# Nanobody substitutions against a *Labrys* glutathione S-transferase family protein

Target sequence: MVYTLWGEPDSGSFMVEAALAEAGQDVHLIDIDLTKDEQHNAQYLAINPLGKIPALRFNDGTTIVQSAAILLALSEEHPEARLMPAHDAPDRRHALRWLIHVAAEIYPLIELYDYPLRFAPPETHETAMRSRVRQRIRERWQLVEQAASAEGSFLLSGFSAIDLAIAAISNWAIGNEWRAKECPKLTRITETVAQRPVIAPIWRRHFGEQEN

Starting nanobody: DVQLVESGGGLVQAGGSLRLSCAASGFTFGYYRMYWGRQAPGKGREWVSGIDHNGRTTAYASSVKGRFTISRDNAKNTLYLQMNNLKPEDTALYYCVKGGPLSGRGGDEEDDYDYWGQGTQVTVSS

Predicted structure:
């Protein structure tokens, strides 16, 4: 049995694909072409009524959506991959709080930034709206930066799924120059994730070659 | 280099129709929001209509809603504006406008700035 992942390069599906690779799991990839609006085909809407990727079918045939939920479920199914601290680890609550901060406080603002027409008519100055949304995204990433360890992982205990979420989502909207200057820990986490042996080929397929 | 080339403008009687086209190049068209803007004589630029990267979400200024239809063909890198029931107040230079990208593309602050084409003139006679 093998996992099935609905996704696309340069999307939230990176997090799930990388987590499976860290868990040593094979995956069948089904590409959803966002430029052809395939996420709104009847077949995919039966899987995720919001028309968003990623979605993951587990070996037992259950399918779930929401990247943070998928990462948590994988961490429970593959505890040896150490995607999250163990249930009784002293940093477990801290890890849950910050994974959910990224998924619930930051990731939804990416939609406002990317799809302003869903939220405002064209008479609204798109540049001004997007600039304000970018500023809010940056402020919320600065909280993550302050909480992160300086060691190349968010948690002092080492690599986790939070690092995958940081690497993917901090790559969007806030600008690489700003992130490098104002969020050096997140930049280092992103570089460390991109260079992990099992992730490096996945990173290249999603985001291209690392600049450093 | 980003290029936006508008066409399809001209002189038309009130009540008539025109279809504007915009040929885009120099960027991955299907990753960007696109807009039509216009500038009437003696007035500032105004937004007319917008469309998401995949064409699913469209929006219109109240002055053109119900009369104008924006569309795109990502396979041909082309943006369209179908203008029906034209009025003299629709007389303007019409611009194709490149908006911002999906978050995973671009990513620099300069991607927040709109790029406007050279425009195509629409003149509606009474």
């Amino acid at each position: 049995m093998v996992y099935t992942l609905w996704g696309e390069p340069d999307s939230g599906s990176f997090m799930v694909e990388a987590a499976l690779a860290e868990a040593g799991q094979d995956v069948h990839l089904i590409d959803i072409d966002l430029t052809k609006d395939e996420q709104h085909n009847a077949q995919y809407l039966a899987i995720n009524p919001l028309g968003k990727i990623p979605a993951l079918r587990f070996n037992d045939g259950t399918t779930i959506v929401q990247s943070a939920a998928i990462l948590l479920a994988l961490s429970e199914e593959h505890p040896e991959a150490r995607l999250m601290p163990a249930h009784d680890a002293p940093d477990r609550r801290h890890a849950l709080r910050w994974l959910i901060h990224v998924a619930a406080e930051i990731y939804p603002l990416i939609e406002l930034y990317d799809y302003p027409l869903r939220f405002a008519p064209p008479e609204t100055h798109e540049t001004a709206m997007r600039s304000r949304v970018r500023q809010r995204i940056r402020e919320r990433w600065q909280l993550v930066e302050q909480a992160a360890s300086a060691e190349g992982s968010f948690l002092l205990s080492g690599f986790s799924a939070i690092d995958l979420a940081i690497a993917a989502i901090s790559n969007w909207a806030i600008g690489n120059e700003w992130r490098a200057k104002e969020c050096p820990k997140l930049t280092r986490i992103t570089e460390t994730v991109a260079q992990r042996p099992v992730i490096a080929p996945i990173w290249r397929r999603h985001f291209g070659e690392q600049e450093n | 280099d980003v290029q936006l080339v508008e066409s399809g403008g001209g002189l038309v009687q009130a009540g008539g129709s025109l279809r504007l086209s915009c040929a885009a190049s120099g960027f991955t068209f299907g990753y960007y929001r696109m807009y039509w803007g216009r500038q009437a004589p003696g007035k500032g630029r105004e937004w007319v209509s917008g469309i998401d990267h995949n064409g699913r979400t469209t929006a219109y200024a109240s002055s053109v809603k119900g009369r104008f239809t924006i569309s795109r063909d990502n396979a041909k890198n082309t943006l369209y504006l179908q203008m029906n029931n034209l009025k003299p107040e629709d007389t303007a230079l019409y611009y194709c406008v490149k908006g911002g990208p999906l978050s995973g593309r671009g990513g620099d602050e300069e991607d927040d700035y709109d790029y406007w084409g050279q425009g195509t003139q629409v003149t509606v006679s009474s």

The site centres on target residues 113–134, a largely helical stretch mixing aromatic, aliphatic and charged side chains. Beside it lie target D10, T35, D37 and H40, and the segment from target N171 to E177. The starting nanobody engages it through all three CDRs and a few framework residues.

All structures and changes in binding are computed, and none has been checked by experiment. Numbering is sequential along each chain, and residues belong to the binder unless marked as the target's. Each round modifies the parent, the best design so far.

## 1. G50→D and R105→K

Under the G50→D, R105→K variant, interaction with the target is predicted to be strongly disfavoured. No reliable pose emerges, so any explanation rests on the parent. There, CDR2 G50 grazes target L117 and P122, a nonpolar setting that may suit a carboxylate poorly, while CDR3 R105 forms a salt bridge with target D10. The parent is kept.

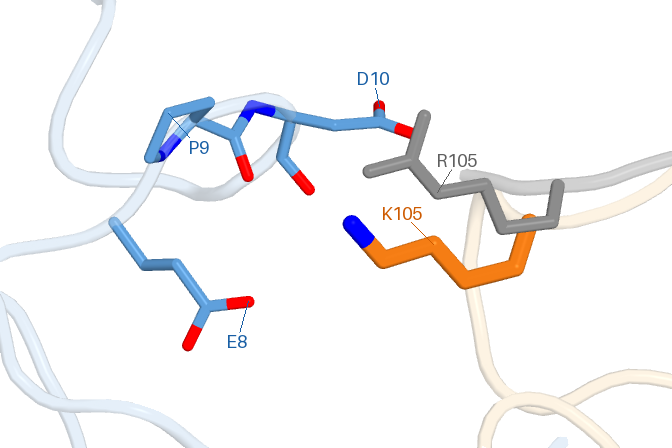
R105→K near target E8, P9 and D10, with the variant laid onto the parent's pose (old side chain gray, new orange, target residues blue). The close-ups each come from a single predicted structure, whose polar contacts are dashed; the text follows the consensus of the predictions, so the two can differ.

## 2. N54→I and S103→R

What N54→I and S103→R do to predicted binding is reduce it, and the parent stays. The variant's pose is again uncertain. Isoleucine cannot reproduce the hydrogen bond from N54 to target D37, and arginine may be too large where S103 skims target D114 and W172.

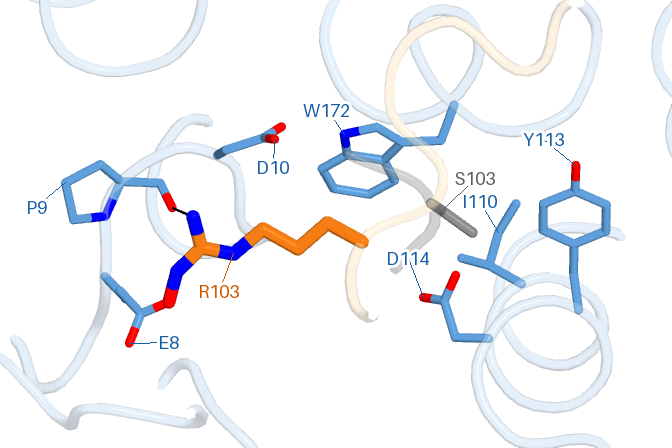
S103→R near target D10, Y113, D114 and W172.

## 3. R33→L and G107→N

With R33→L and G107→N, the predicted affinity rises, and this variant becomes the parent. In CDR1, R33 forms a salt bridge with target E126 and a hydrogen bond to the backbone of target D114, but sits near the like charge of target R130. Leucine gives up these polar interactions while still resting against target P116 and L117. N107 loses the glycine's backbone hydrogen bond with target G175 and finds no steady partner. Relief of repulsion at position 33 is a plausible cause, although neither substitution is tested alone.

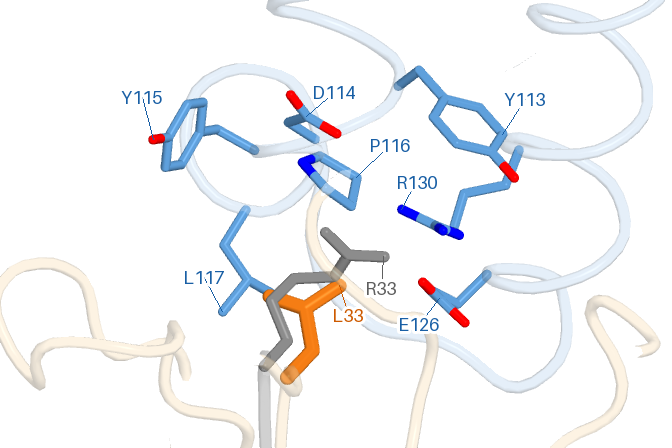
R33→L among target D114, P116, L117, E126 and R130.

## 4. R56→E, R105→H and D108→N

It seems from the predictions that R56→E, R105→H and D108→N together are unfavourable to binding. CDR2 R56 pairs with target D37. Glutamate keeps a hydrogen bond to target H40 and gains a salt bridge with target R118, but probably pays for facing the acidic target D37. N108 loses a hydrogen bond to the backbone of target N176, and position 105 remains marginal. The parent is kept.

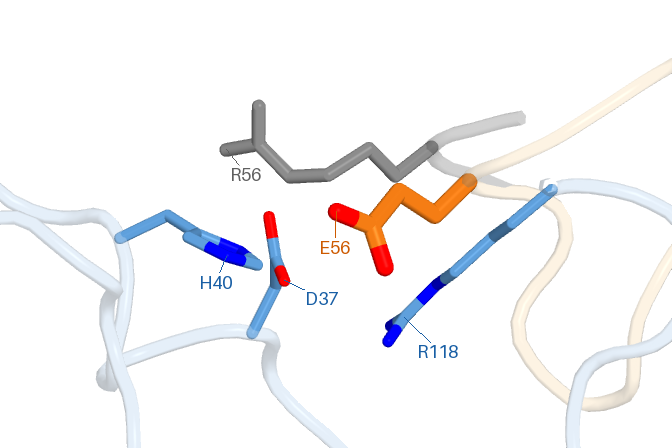
R56→E beside target D37, H40 and R118.

## 5. L33→H, Y113→F and D114→Q

In simulations of the complex, the L33→H, Y113→F, D114→Q variant is predicted to bind about as favourably as the parent, which is retained. H33 trades contact with target L117 for target Y115 and hydrogen-bonds to the backbone of target D114. Binder position 113 has no steady contact either way. Q114 removes a like charge near target E126 but loses the hydrogen bond to target T127, so gains and losses may cancel.

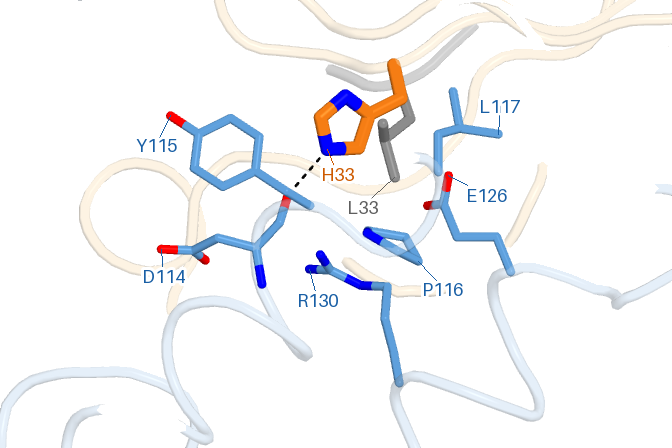
L33→H near target D114, Y115, P116 and L117.

## 6. D108→M and D114→E

Under the D108→M, D114→E variant, the modelled interaction is essentially unaffected. Methionine leaves target G175 and N176 to lie against target Y113 and A173, with its backbone bonded to target R134. E114 preserves the hydrogen bond to target T127. These CDR3 positions appear tolerant, and the parent stays.

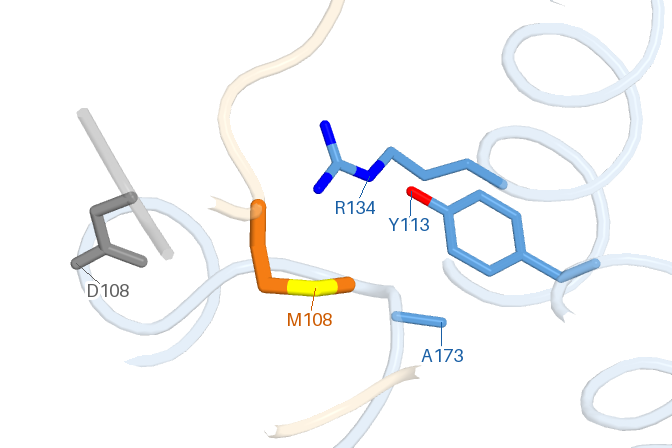
D108→M near target Y113, R134 and A173, with the parent laid onto the new pose.

## 7. G30→S, L33→Y and R105→G

What G30→S, L33→Y and R105→G do to computed binding is reduce it sharply, leaving the parent in place. The complex cannot be modelled with confidence. Since G30 and R105 make little or no contact in the parent, suspicion falls on tyrosine, which may not fit where leucine meets target P116 and L117.

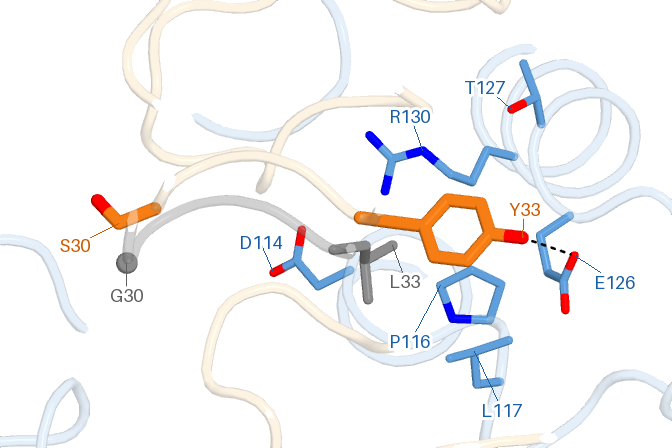
L33→Y and G30→S, with target P116, L117, E126 and R130.

## 8. H53→Y, N54→T and R105→G

With H53→Y, N54→T and R105→G, the predicted affinity rises, and all three are carried forward. Y53 keeps the histidine's contact with target Y115 and extends to target D114, hydrogen-bonding to its backbone. T54 stays against target T35 but gives up the bond to target D37, and G105 only brushes target N171. The tyrosine is the likeliest contributor, though it is not isolated. Glycine at 105 is evidently acceptable in this setting.

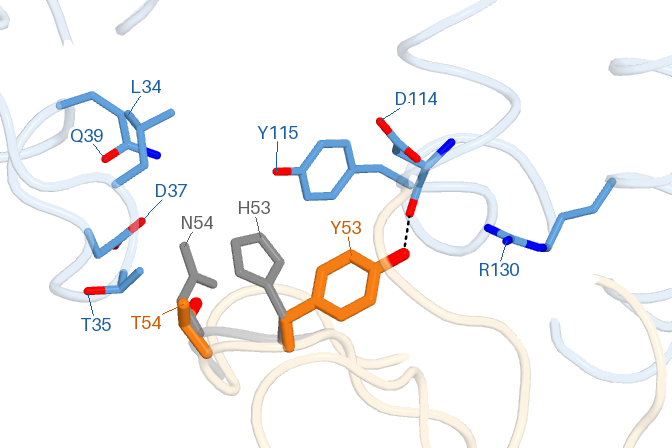
N54→T and H53→Y near target T35, D37, D114 and Y115.

## 9. E109→N and D111→W

It seems that E109→N and D111→W, placed in the parent, are highly unfavourable to predicted binding, and they are discarded. Neither original CDR3 residue has a steady contact, nor does N109. W111 settles against target Y113, while D112 loses its hydrogen bond to that tyrosine. The indole may displace the bond, and removing acids near target R130 and R134 may add to the cost.

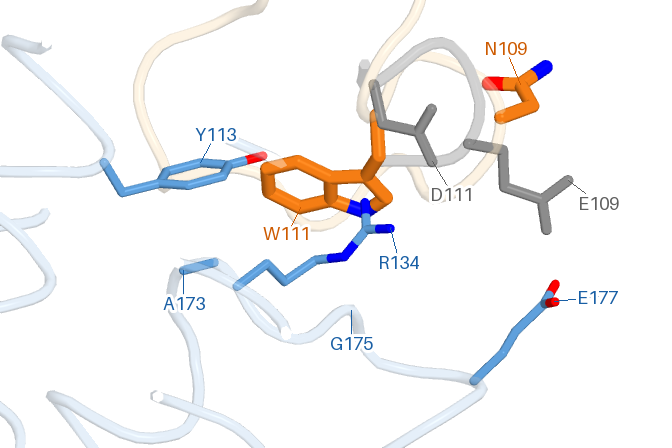
D111→W and E109→N near target Y113, R134 and A173.

## 10. I51→V and N107→D

In simulations, the I51→V, N107→D variant is predicted to bind less favourably than the parent, which stands. Position 51 grazes target L117 before and after, position 107 stays loosely near target N176, and D112 slips off target S131. These small shifts do not clearly explain the result.

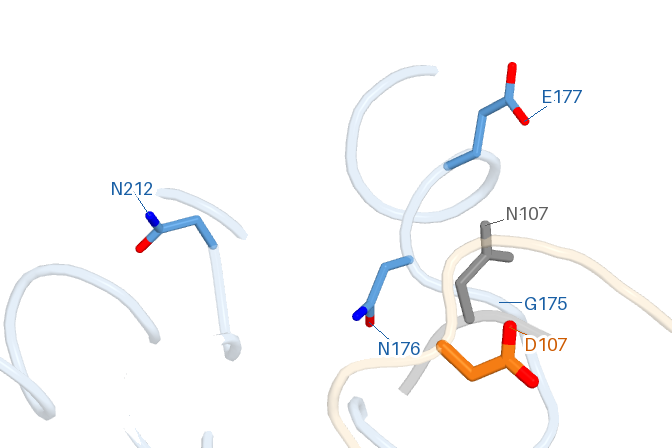
N107→D near target G175, N176 and E177.

## 11. Y53→F and D112→R

Under the Y53→F, D112→R variant, interaction is predicted to be strongly disfavoured. Phenylalanine keeps the ring contacts but, lacking a hydroxyl, loses the bond to the backbone of target D114. R112 abandons the aspartate's contacts with target Y113, T127 and S131, perhaps repelled by target R130 and R134. New CDR3 bonds to target N171 and N176 do not compensate, and the parent is kept.

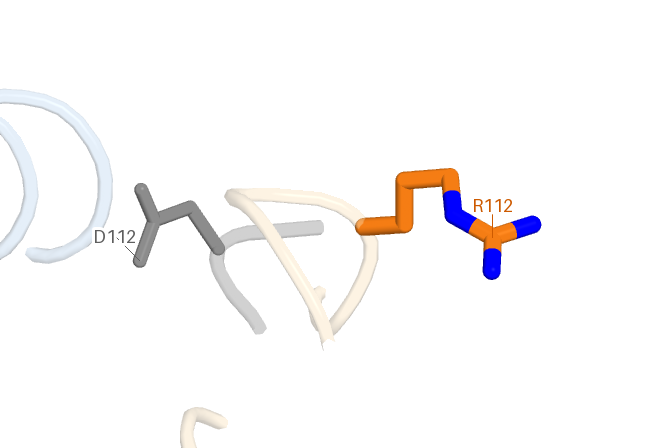
D112→R, with the parent laid onto the new pose and no target residue close enough to draw.

## 12. S103→N, G104→Y and D108→W

What S103→N, G104→Y and D108→W do to predicted binding is weaken it, so the parent stays. S103 fits against target Y113 and A173 and bonds to target D114 through both backbone and side chain. Asparagine loses the side-chain bond and the contact with target A173. Y104 makes only glancing contacts, and W108 loses a backbone bond to target R134. The added bulk appears to buy no useful packing.

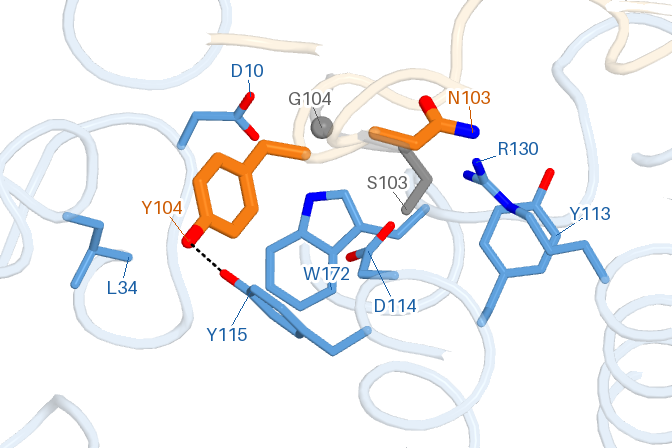
S103→N and G104→Y near target Y113, D114, Y115 and W172.

## 13. G105→H and D112→M

With G105→H and D112→M, the predicted affinity stays about where it was, and the parent is retained. H105 merely skims target D10. M112 loses the hydrogen bonds to target Y113 and T127 but lies along target R130, S131 and R134, suggesting that packing can replace polar bonding here.

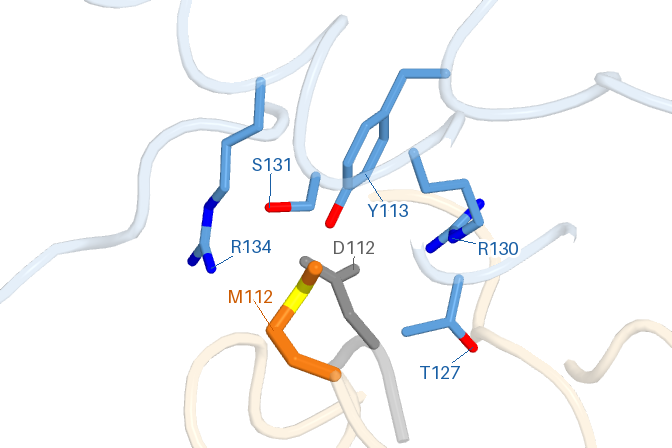
D112→M among target Y113, T127, R130, S131 and R134.

## 14. Y31→R and L102→K

It seems from the modelling that Y31→R and L102→K are favourable to binding, and the variant becomes the parent. CDR3 L102 rests against target D114 and Y115. Lysine keeps contact with target Y115 and adds a hydrogen bond to it, plausibly because it combines an aliphatic stem with a polar tip. Position 31 has no steady contact before or after, though an indirect contribution cannot be excluded.

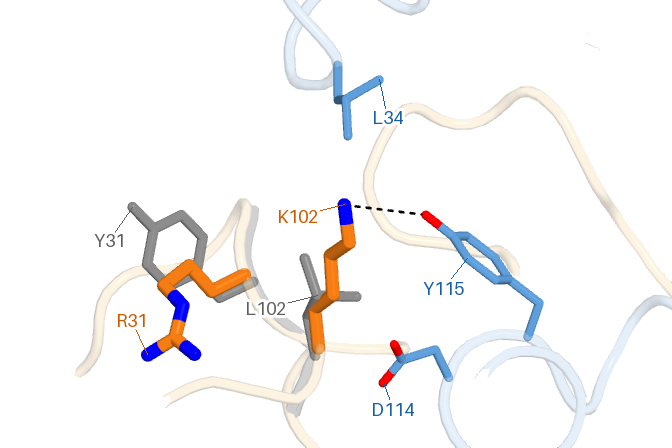
L102→K and Y31→R near target L34, D114 and Y115.

## 15. P101→W and N107→Y

In simulations, the P101→W, N107→Y variant is predicted to bind less favourably than the parent, and it is dropped. W101 keeps the backbone bond to target R130. Unlike the loosely placed asparagine, Y107 hydrogen-bonds to target Y113 and R134 and covers target residues 173–175. The richer contacts do not explain the loss, which may reflect removal of a proline that shapes CDR3.

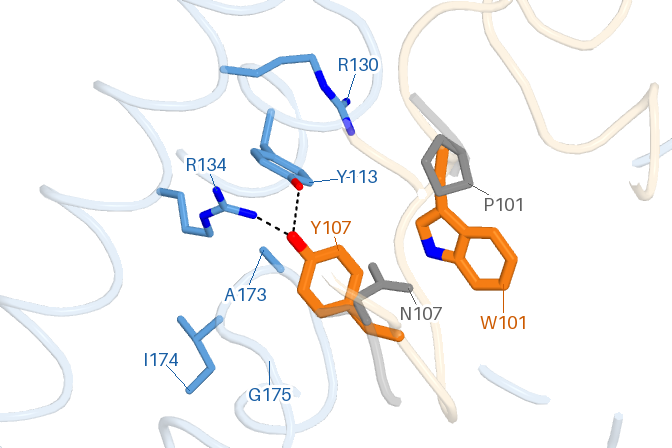
N107→Y and P101→W near target Y113, R130, R134 and G175.

## 16. L33→R, K102→L and N107→G

Under the L33→R, K102→L, N107→G variant, which restores starting residues, interaction is predicted to be strongly disfavoured. R33 regains its salt bridge with target E126 but again sits beside target R130. L102 loses the hold on target Y115, and G107 makes no steady contact. This agrees with rounds 3 and 14 without separating the substitutions, and the parent stands.

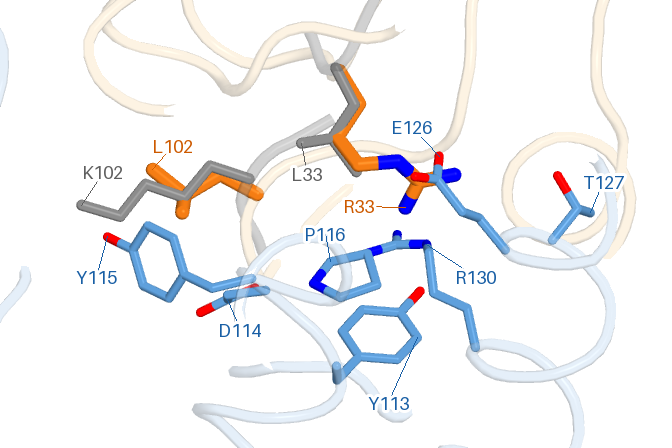
L33→R and K102→L near target Y115, P116, E126 and R130.

## 17. T54→K, T57→Q and N107→H

What T54→K, T57→Q and N107→H do to computed binding is reduce it greatly, and the parent stays. K54 touches target T35 as threonine does, and H107 remains peripheral. The clearest change is in CDR2, where T57 lies against target L117 and R118 but glutamine reaches only the latter, suggesting that a compact side chain fits better.

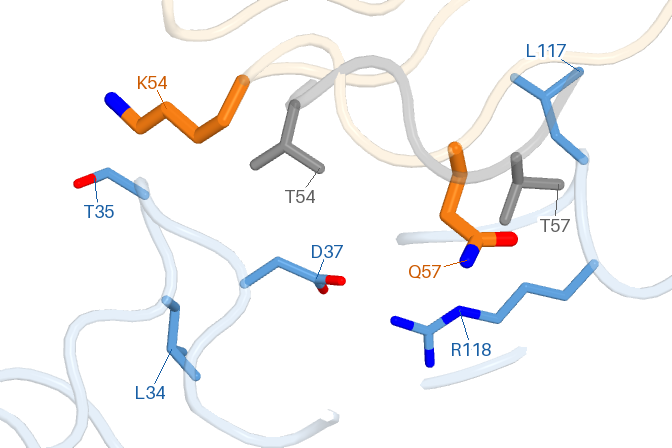
T54→K and T57→Q near target T35, D37, L117 and R118.

## 18. T54→K and D112→N

With T54→K and D112→N, the predicted affinity falls, and the parent is kept. K54 again adds no new contact. N112 loses the aspartate's hydrogen bond to target Y113 and salt bridge with target R134, apparently without the compensating packing that methionine offers. Lysine at 54 may share the cost.

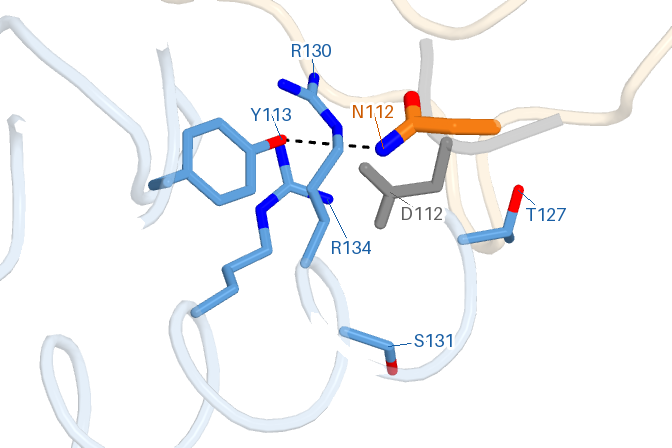
D112→N near target Y113, T127, R130 and R134.

## Final design and preferences of the site

The best design is the round 14 variant, carrying Y31→R, R33→L, H53→Y, N54→T, L102→K, R105→G and G107→N. It is predicted to bind far better than the starting nanobody, with a confidently modelled interface.

Final sequence: DVQLVESGGGLVQAGGSLRLSCAASGFTFGRYLMYWGRQAPGKGREWVSGIDYTGRTTAYASSVKGRFTISRDNAKNTLYLQMNNLKPEDTALYYCVKGGPKSGGGNDEEDDYDYWGQGTQVTVSS

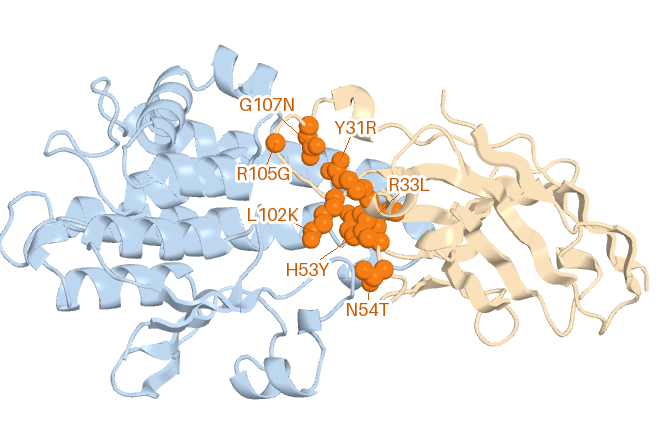
The final complex, with the target pale blue, the binder pale orange and side chains that differ from the start as orange spheres.

Because substitutions come in groups, preferences at single positions are inferences. The predictions favour a binder that surrounds target residues 113–118. This calls for a medium-sized, uncharged residue at 33 against target P116, and for a compact T57 against target L117 and R118. Y53 and K102 combine packing with hydrogen bonding at target D114 and Y115, while a small hydroxyl side chain at 103 bonds to target D114.

Around this core, the predictions favour arginine at 56 opposite target D37, and aspartate at 112 opposite target Y113 and R134, with methionine a tolerated alternative. Y35 bonds to target E126, and W47, A59 and S62 meet target P122 and E123, although these binder positions are never varied.

The predictions argue against positive charge at 33 or 112 near the target's arginines, acids at 50 or 56, tyrosine at 33, and large aromatics at 101, 104 or 111, even where they add contacts.